A binder for this site has to solve a problem of mixed chemistry. The surface, part of a dienelactone hydrolase domain-containing protein from Photorhabdus, sets aromatic and aliphatic side chains among both positive and negative charges, so a group that suits one neighbor may repel the next.

The target's sequence: MKFIFLTDIHGISEHVKIIAQHLGSDVSFISPYEKENEVPNQDMAYEYFHSVSSIDEYTCKVRDALTYIDSPVILVGFSIGATVAWRLSEDTHLPVQNTICIFGSRIRDYLNVKPIKPASLFFSNDEKYFIDKLEPSDKITIELIDCAHSEISKPDCCNIAVELINKALGTRALIFSFPQNNITEHLMNI

The starting design, a 66-residue minibinder: MDYERVRELLEELRRVLEEGGSKEAFLDVLERIFDEGDTAEENRELDRLSEEVYFEVNPGKPFPTD

Backbone model:
Amino acid sequence: MKFIFLTDIHGISEHVKIIAQHLGSDVSFISPYEKENEVPNQDMAYEYFHSVSSIDEYTCKVRDALTYIDSPVILVGFSIGATVAWRLSEDTHLPVQNTICIFGSRIRDYLNVKPIKPASLFFSNDEKYFIDKLEPSDKITIELIDCAHSEISKPDCCNIAVELINKALGTRALIFSFPQNNITEHLMNI
Amino acid sequence: MDYERVRELLEELRRVLEEGGSKEAFLDVLERIFDEGDTAEENRELDRLSEEVYFEVNPGKPFPTD
Repeated sequence: MKFIFLTDIHGISEHVKIIAQHLGSDVSFISPYEKENEVPNQDMAYEYFHSVSSIDEYTCKVRDALTYIDSPVILVGFSIGATVAWRLSEDTHLPVQNTICIFGSRIRDYLNVKPIKPASLFFSNDEKYFIDKLEPSDKITIELIDCAHSEISKPDCCNIAVELINKALGTRALIFSFPQNNITEHLMNI
Repeated sequence: MDYERVRELLEELRRVLEEGGSKEAFLDVLERIFDEGDTAEENRELDRLSEEVYFEVNPGKPFPTD
């Protein structure tokens, strides 16, 4: 099974490469930037992204790339890449079999998307305020992860992303290792 | 949508930001704001209004969840 990783604003960073390595699968990367190996300065990445791209432009880039793929793929999006994966999950013409969205805070701008294939949405504590607004569907699984959004991009937290991807695909039983308060009440599907 | 209640919550959001409140305090007020929305259009408007308050106090800074 082929994976396509949609990166966050940091591009094809060491972090996403480590996640791909630990996943042990065939992974291709798409970033929002013209040069696929470009990694913006971390402190300026937000400003840089908005100067050269947008969620709409990134979505169009990914849609164009997927149009030329003849075999099934799994989309895995991180942060803004998760929002792009989410938007594309309703496109009936794309070869996407599963959509995995990790900490897609801008999904709040696209609450009406209706996936045509299984979509697994993982949210951090920072996204909790809007997750109740997603429309229920038997295609959608929503899980709140008891951590901050910024933890997904830290080098020593690559295992979190690998565990979530495996859980979404059912390749491994995952035991929630971070329930602190009433987090488990948010593990139910909407 | 209860516009008077929303206005009060947006003023509270501004106060949290201006007083240097924690990210948790900011997110708690945001959750209460989003509780006032019943439709997709209302939720989009609440998000726009909350972002407007955030960027007025923090120009040029990313929204806390971005």

Each candidate is made by editing the incumbent, the best design so far, and is compared with it. All structures and effects on binding are computed rather than measured, so they may be mistaken.

Problem: The binder's Asp35, in helix 2, has no lasting contact with the target. Is D35Q predicted to reduce affinity?

Solution: No, predicted affinity seems steady. Gln35 only grazes the target's Lys133, which apparently adds little. The starting design remains the incumbent.

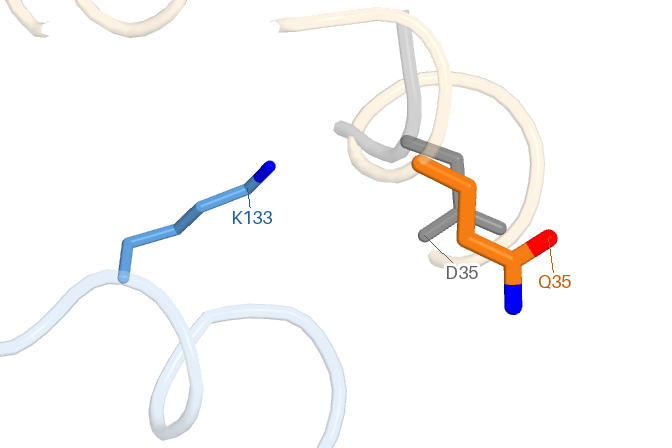
D35Q beside the target's Lys133, with the old side chain gray, the new one orange and target residues blue. The close-ups each come from a single predicted structure, whose polar contacts are dashed; the description keeps to bonds found in a majority of the models.

Problem: In helix 3, the binder's Asp47 lies against the target's Arg108 and forms a salt bridge with it, but is also close to the target's Asp109. Is the D47S variant predicted to bind more strongly?

Solution: Yes, it is predicted to, and it becomes the incumbent. Ser47 hydrogen-bonds to both Arg108 and Asp109, and the binder's Asn43 gains contact with the target's Leu111. A neutral hydroxyl can donate and accept hydrogen bonds, so it probably suits this pair of opposite charges better than a carboxylate that attracts one and repels the other.

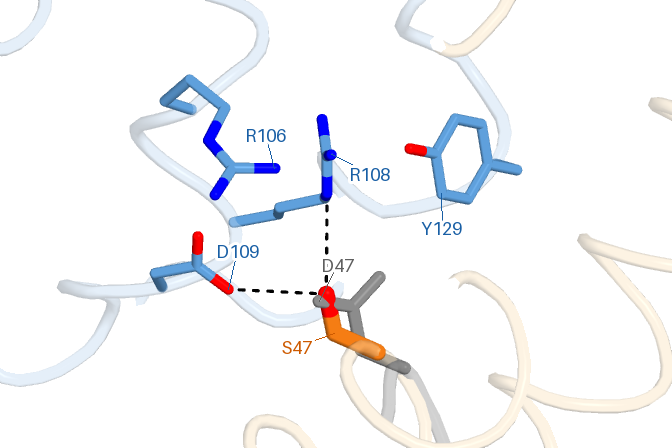
D47S with the target's Arg106, Arg108, Asp109 and Tyr129.

Problem: The binder's Asn58 sits in a loop and makes no regular target contact. Where does N58Y land relative to the incumbent?

Solution: On par, by prediction, and it is not kept. Tyr58 finds no consistent partner either, so the added ring presumably has nothing to offer the interface.

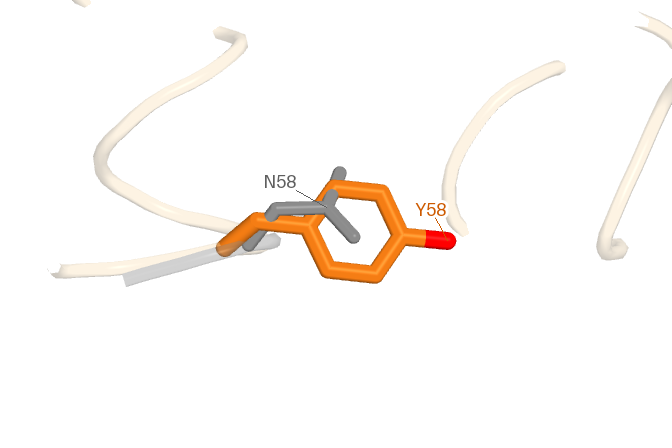
N58Y, with no target residue near enough to draw.

Problem: In the incumbent, Asp35 lies near the like charge of the target's Asp132. The binder's Glu51, in helix 3, forms salt bridges with the target's Arg106 and Arg108 while sitting near Asp109. Is modelled binding worse or better with D35E/E51Y?

Solution: Far worse, and the pair is discarded. The binder adopts a different pose, in which Glu35 meets the target's Tyr46 and hydrogen-bonds to its Ser79 and Ser105, while Tyr51 merely brushes the target's Asp43. Losing two salt bridges could have unmoored the binder, but neither edit is tested alone.

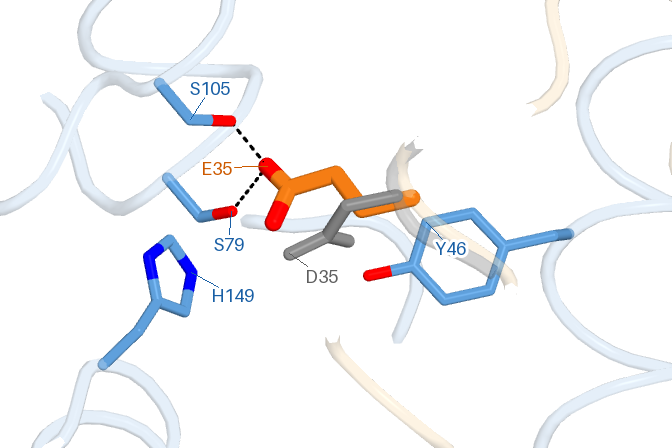
D35E, with the old binder laid onto the new pose, among the target's Tyr46, Ser79, Ser105 and His149.

Problem: The binder's Glu56, in helix 3, has no stable partner on the target. Is the E56S variant expected to bind less well than the incumbent?

Solution: No, comparable binding is expected, and the incumbent stands. Ser56 also stays clear of the target. The binder's Asp35 is no longer close to the target's Asp132, with no evident benefit.

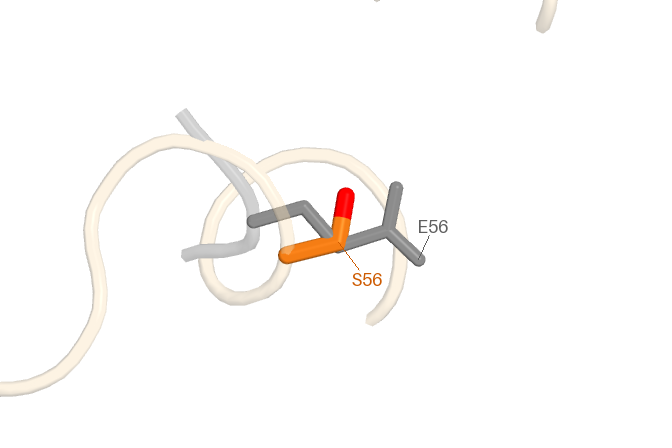
E56S, with no target residue within drawing range.

Problem: The binder's Asn43, in helix 3, rests against the target's Leu111 and Lys133. In which direction does N43Y push predicted binding?

Solution: Upward, making this the new incumbent. Tyr43 keeps the same two neighbors. The binder's Asp35 gains a salt bridge to Lys133, while the backbone hydrogen bonds linking the binder's Phe34 and Gly37 to that lysine disappear. A broad ring probably covers the leucine and the lysine's hydrocarbon stem better than a small amide does.

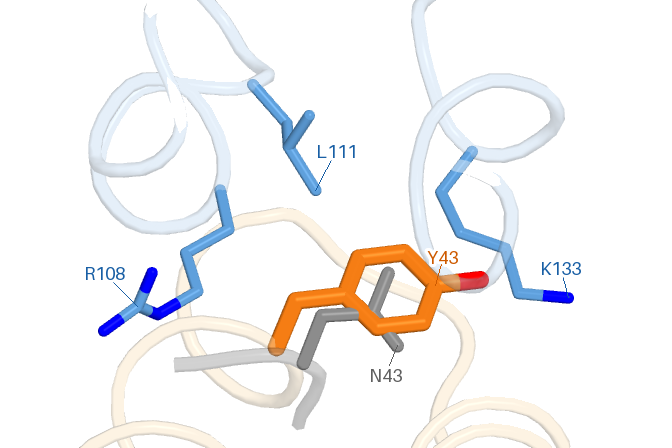
N43Y with the target's Arg108, Leu111 and Lys133.

Problem: The binder's loop residue Asn58 still lacks a lasting target contact. With Tyr43 in place, does N58Y reduce computed affinity?

Solution: No, computed affinity again holds steady, and the edit is left behind. Tyr58 remains unengaged, which suggests that this position lies outside the interface in both backgrounds.

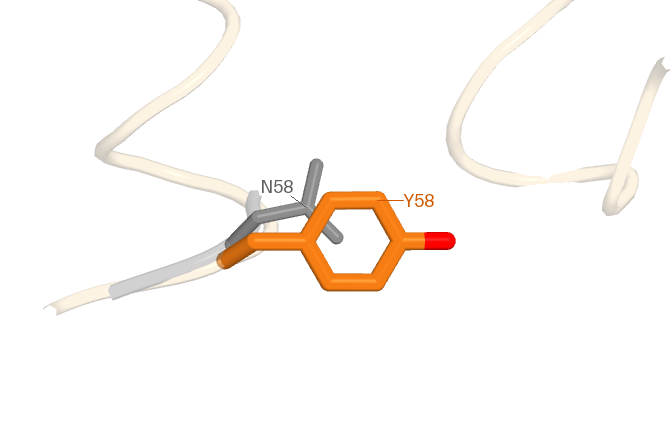
N58Y in the Tyr43 design, with no target residue close enough to show.

Problem: The binder's Ala40, in helix 3, touches the target's Asn112, and its loop residue Phe63 leans on the target's Arg108. Is the A40V/F63E variant predicted to bind more strongly?

Solution: No, it is predicted to bind far more weakly and is dropped. The model cannot place it reliably, so no new contacts can be read. Valine may crowd a spot sized for alanine, or glutamate may fail to replace a ring lying against arginine despite its attractive charge. The two effects cannot be separated.

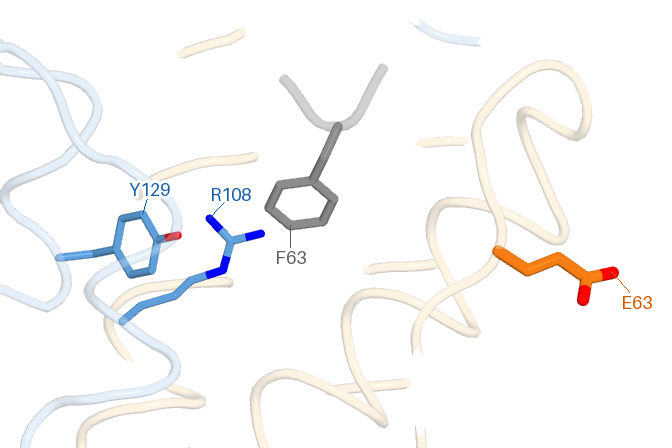
F63E, with the variant laid onto the earlier design's pose, beside the target's Arg108 and Tyr129.

Problem: The binder's Gly60, in a loop, just skims the target's Tyr46. Where does G60S land relative to the incumbent?

Solution: Level with it in the prediction, so Gly60 stays. Ser60 skims the target's Glu47 instead, and the binder's Thr65 gains a hydrogen bond to the target's Tyr129. These shifts seem too minor to matter.

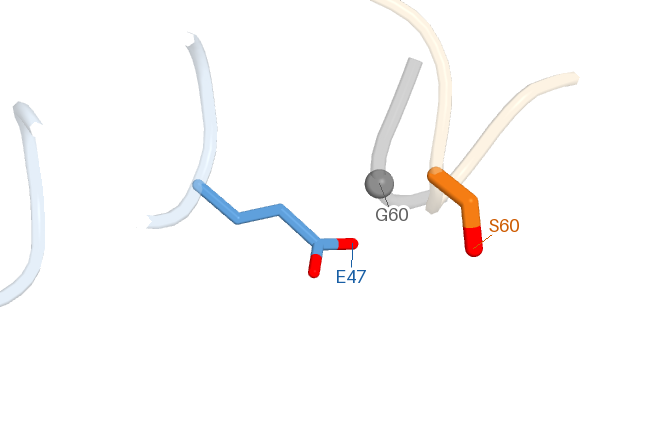
G60S near the target's Glu47.

Problem: The binder's Phe34, in helix 2, nestles against the target's Arg108, Tyr129 and Phe130. Is predicted binding worse or better with F34R?

Solution: Much worse, and the edit is rejected. No trustworthy pose emerges. The likely cost is replacing a nonpolar ring beside two target aromatics with a positive charge near the target's Arg108 and Lys133.

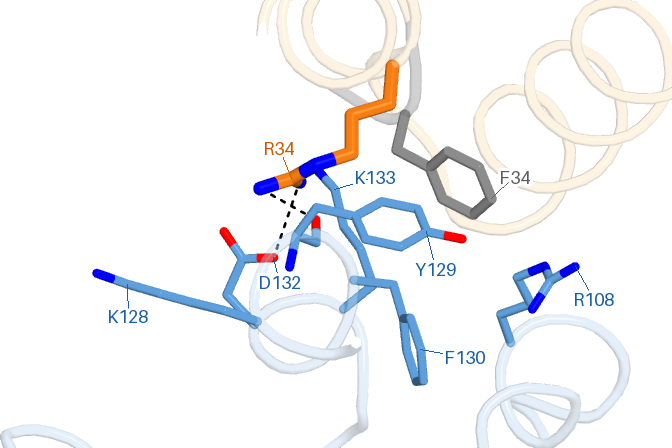
F34R with the target's Arg108, Lys128, Tyr129, Phe130, Asp132 and Lys133.

Problem: The binder's Arg44, in helix 3, hydrogen-bonds to the backbone of the target's Asp109. Is the R44E variant expected to bind less well than the incumbent?

Solution: Yes, weaker binding is predicted, so Arg44 stays. Glu44 touches Asp109 but loses the hydrogen bond, and the binder's Phe34 trades contact with the target's Arg108 for Lys133. A carboxylate cannot donate to a backbone carbonyl as arginine can, and its charge is probably unwelcome beside an aspartate.

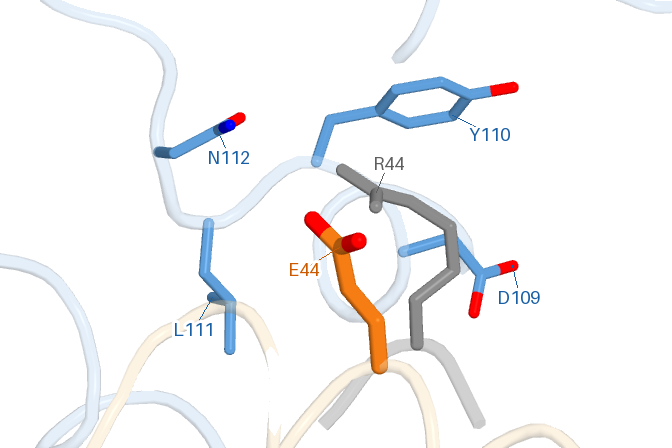
R44E with the target's Asp109, Tyr110, Leu111 and Asn112.

Problem: The incumbent's Phe34 spans the target's Arg108, Tyr129 and Phe130. In which direction does F34I push modelled binding?

Solution: Sharply downward, and Phe34 is retained. Ile34 reaches only Tyr129. The binder's Tyr43 gains a hydrogen bond to the backbone of Arg108, but its Asp35, Ala40 and Arg44 lose their respective links to the target's Lys133, Asn112 and Asp109. Hydrophobicity alone seems insufficient here, since a shorter, branched side chain lacks the ring's reach and flat face.

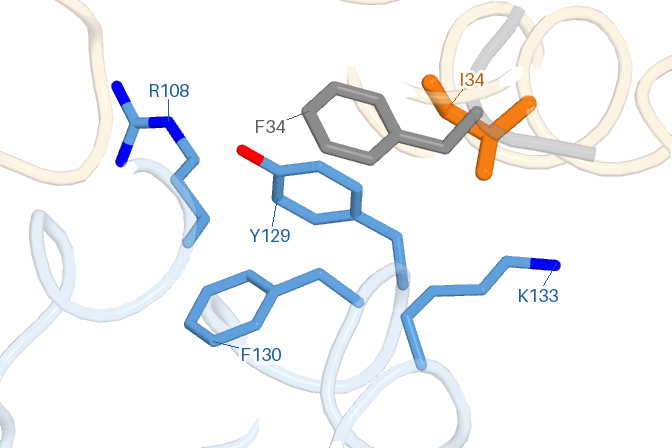
F34I with the target's Arg108, Tyr129, Phe130 and Lys133.

Problem: The binder's Phe34 contacts the target's Arg108, Tyr129 and Phe130, while its Tyr43 covers the target's Leu111 and Lys133. Is F34D/Y43W predicted to reduce affinity?

Solution: Yes, predicted affinity falls steeply, and neither edit is kept. Trp43 holds both neighbors, but Asp34 makes only glancing contact with Tyr129, Phe130 and Lys133. The binder's Glu31 also ends up near the like charge of the target's Asp132. Given the single edits at position 34, the missing ring is the likelier cause, though Trp43 is never assessed alone.

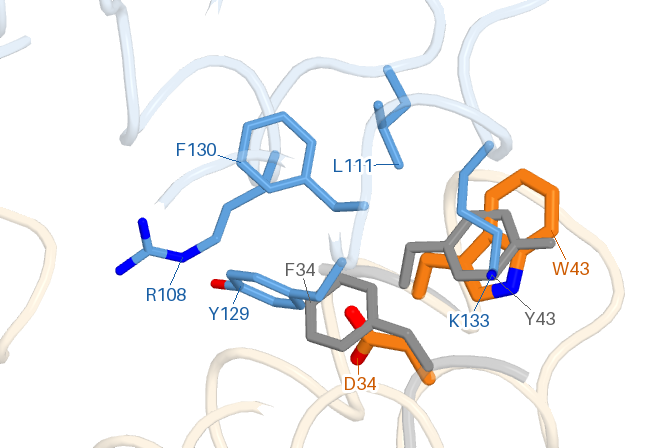
F34D/Y43W with the target's Arg108, Leu111, Tyr129, Phe130 and Lys133.

Problem: The binder's Glu31, in helix 2, lies against the target's Tyr129, and its Phe55, in helix 3, against the target's Tyr46. Is the E31Q/F55H variant predicted to bind more strongly?

Solution: Yes, it is predicted to, and both edits enter the incumbent. Gln31 stays on Tyr129 and adds a hydrogen bond to its backbone, while His55 has only faint contact with Tyr46. The binder's Thr65 gains a hydrogen bond to Tyr129, and its Arg44 settles against the target's Asp109. An amide that donates a hydrogen bond and carries no charge near Asp132 is a plausible explanation, but the gain can be credited only to the pair.

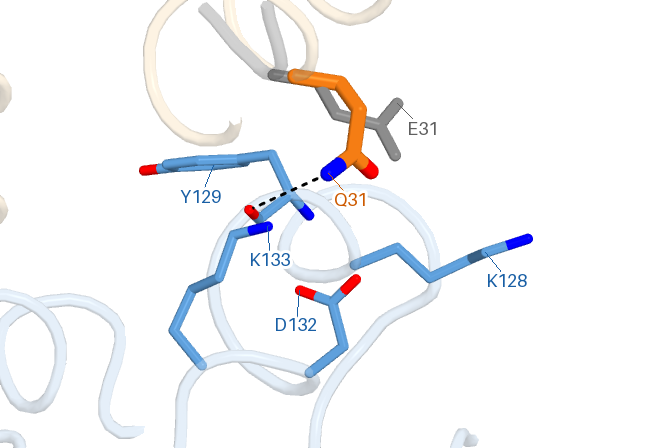
E31Q with the target's Lys128, Tyr129, Asp132 and Lys133.

Problem: In helix 2, the binder's Leu30 touches the target's Tyr129, and its Phe34 touches Arg108, Tyr129 and Phe130. Where does L30Y/F34W land relative to the incumbent?

Solution: Below it, by prediction, so the pair is set aside. Tyr30 keeps Tyr129, and Trp34 adds the target's Leu111 and Lys133 to the old ring's partners. However, the binder's Leu27 loses the target's Asp126, and its Ala40 loses Leu111. The extra bulk of either edit may displace neighboring contacts, so touching more residues need not mean fitting better.

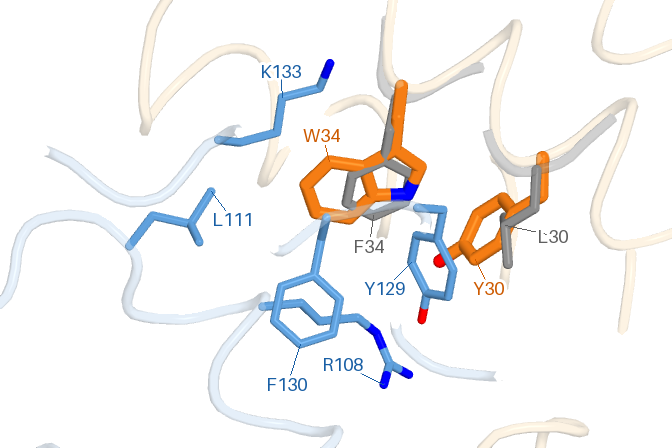
L30Y/F34W with the target's Arg108, Leu111, Tyr129, Phe130 and Lys133.

Problem: The binder's Tyr43 lies across the target's Leu111 and Lys133. Is computed binding worse or better with Y43N, which restores the original residue?

Solution: Far worse, so Tyr43 remains. Asn43 touches the same two residues, and the backbone hydrogen bonds of the binder's Phe34 and Gly37 with Lys133 return. Gone are the salt bridge from the binder's Asp35 to Lys133 and the close packing of its Arg44 against the target's Asp109. The reversal supports the inference that the ring, with the arrangement it encourages, is worth more than those backbone bonds.

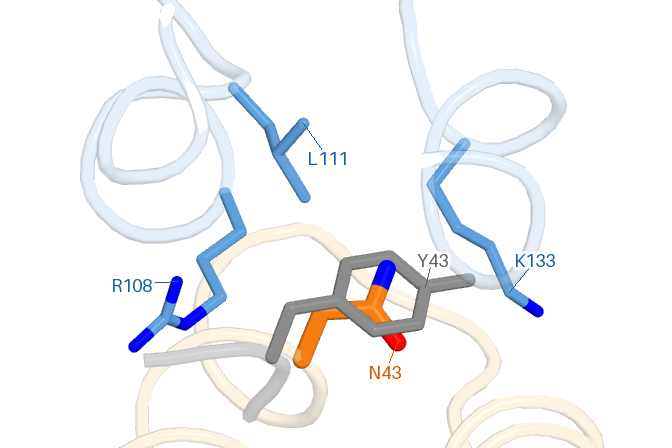
Y43N with the target's Arg108, Leu111 and Lys133.

The best design overall carries E31Q/N43Y/D47S/F55H. It is predicted to bind far better than the starting design, with a confidently modelled interface.

Its sequence: MDYERVRELLEELRRVLEEGGSKEAFLDVLQRIFDEGDTAEEYRELSRLSEEVYHEVNPGKPFPTD

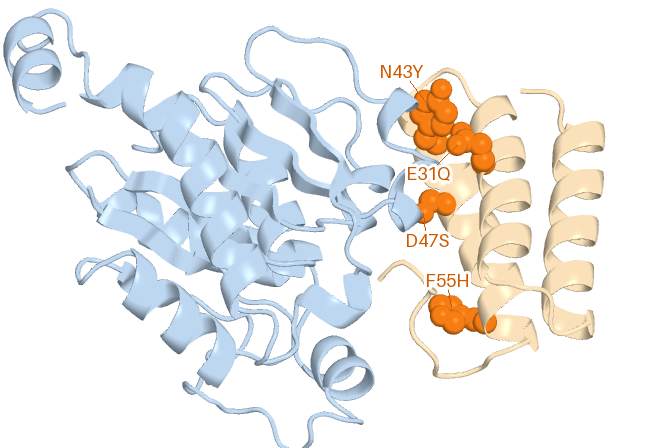
The final complex, with the target pale blue, the binder pale orange and the side chains that differ from the start as orange spheres.

The predictions favor a binder built around two rings. Phe34 lies against the target's Arg108, Tyr129 and Phe130, and Tyr43 covers its Leu111 and Lys133. The binder's Leu27, Leu30 and Gln31 surround Tyr129, with Gln31 tested only in the company of His55.

Around these rings, the predictions favor polar groups matched to their neighbors: a small neutral hydroxyl at binder position 47 for the target's Arg108 and Asp109, and arginine at 44 to reach the Asp109 backbone. The modelled interface also retains salt bridges from the binder's Glu51 and Asp66 to the target's Arg106 and Arg108, from Lys23 to Asp126 and from Asp35 to Lys133, though none is shown to be essential on its own. In the binder's tail, Phe63 rests on Arg108, and Thr65 hydrogen-bonds to the target's Ser105, Tyr129 and His149.

The edits tried at binder positions 56, 58 and 60 make little predicted difference. The predictions argue against charged or branched aliphatic residues at 34, a small amide at 43, and acids at 44 or 47 beside the target's Asp109. They also disfavor enlarging 30 and 34 together, and the paired edits that remove Glu51 or Phe63.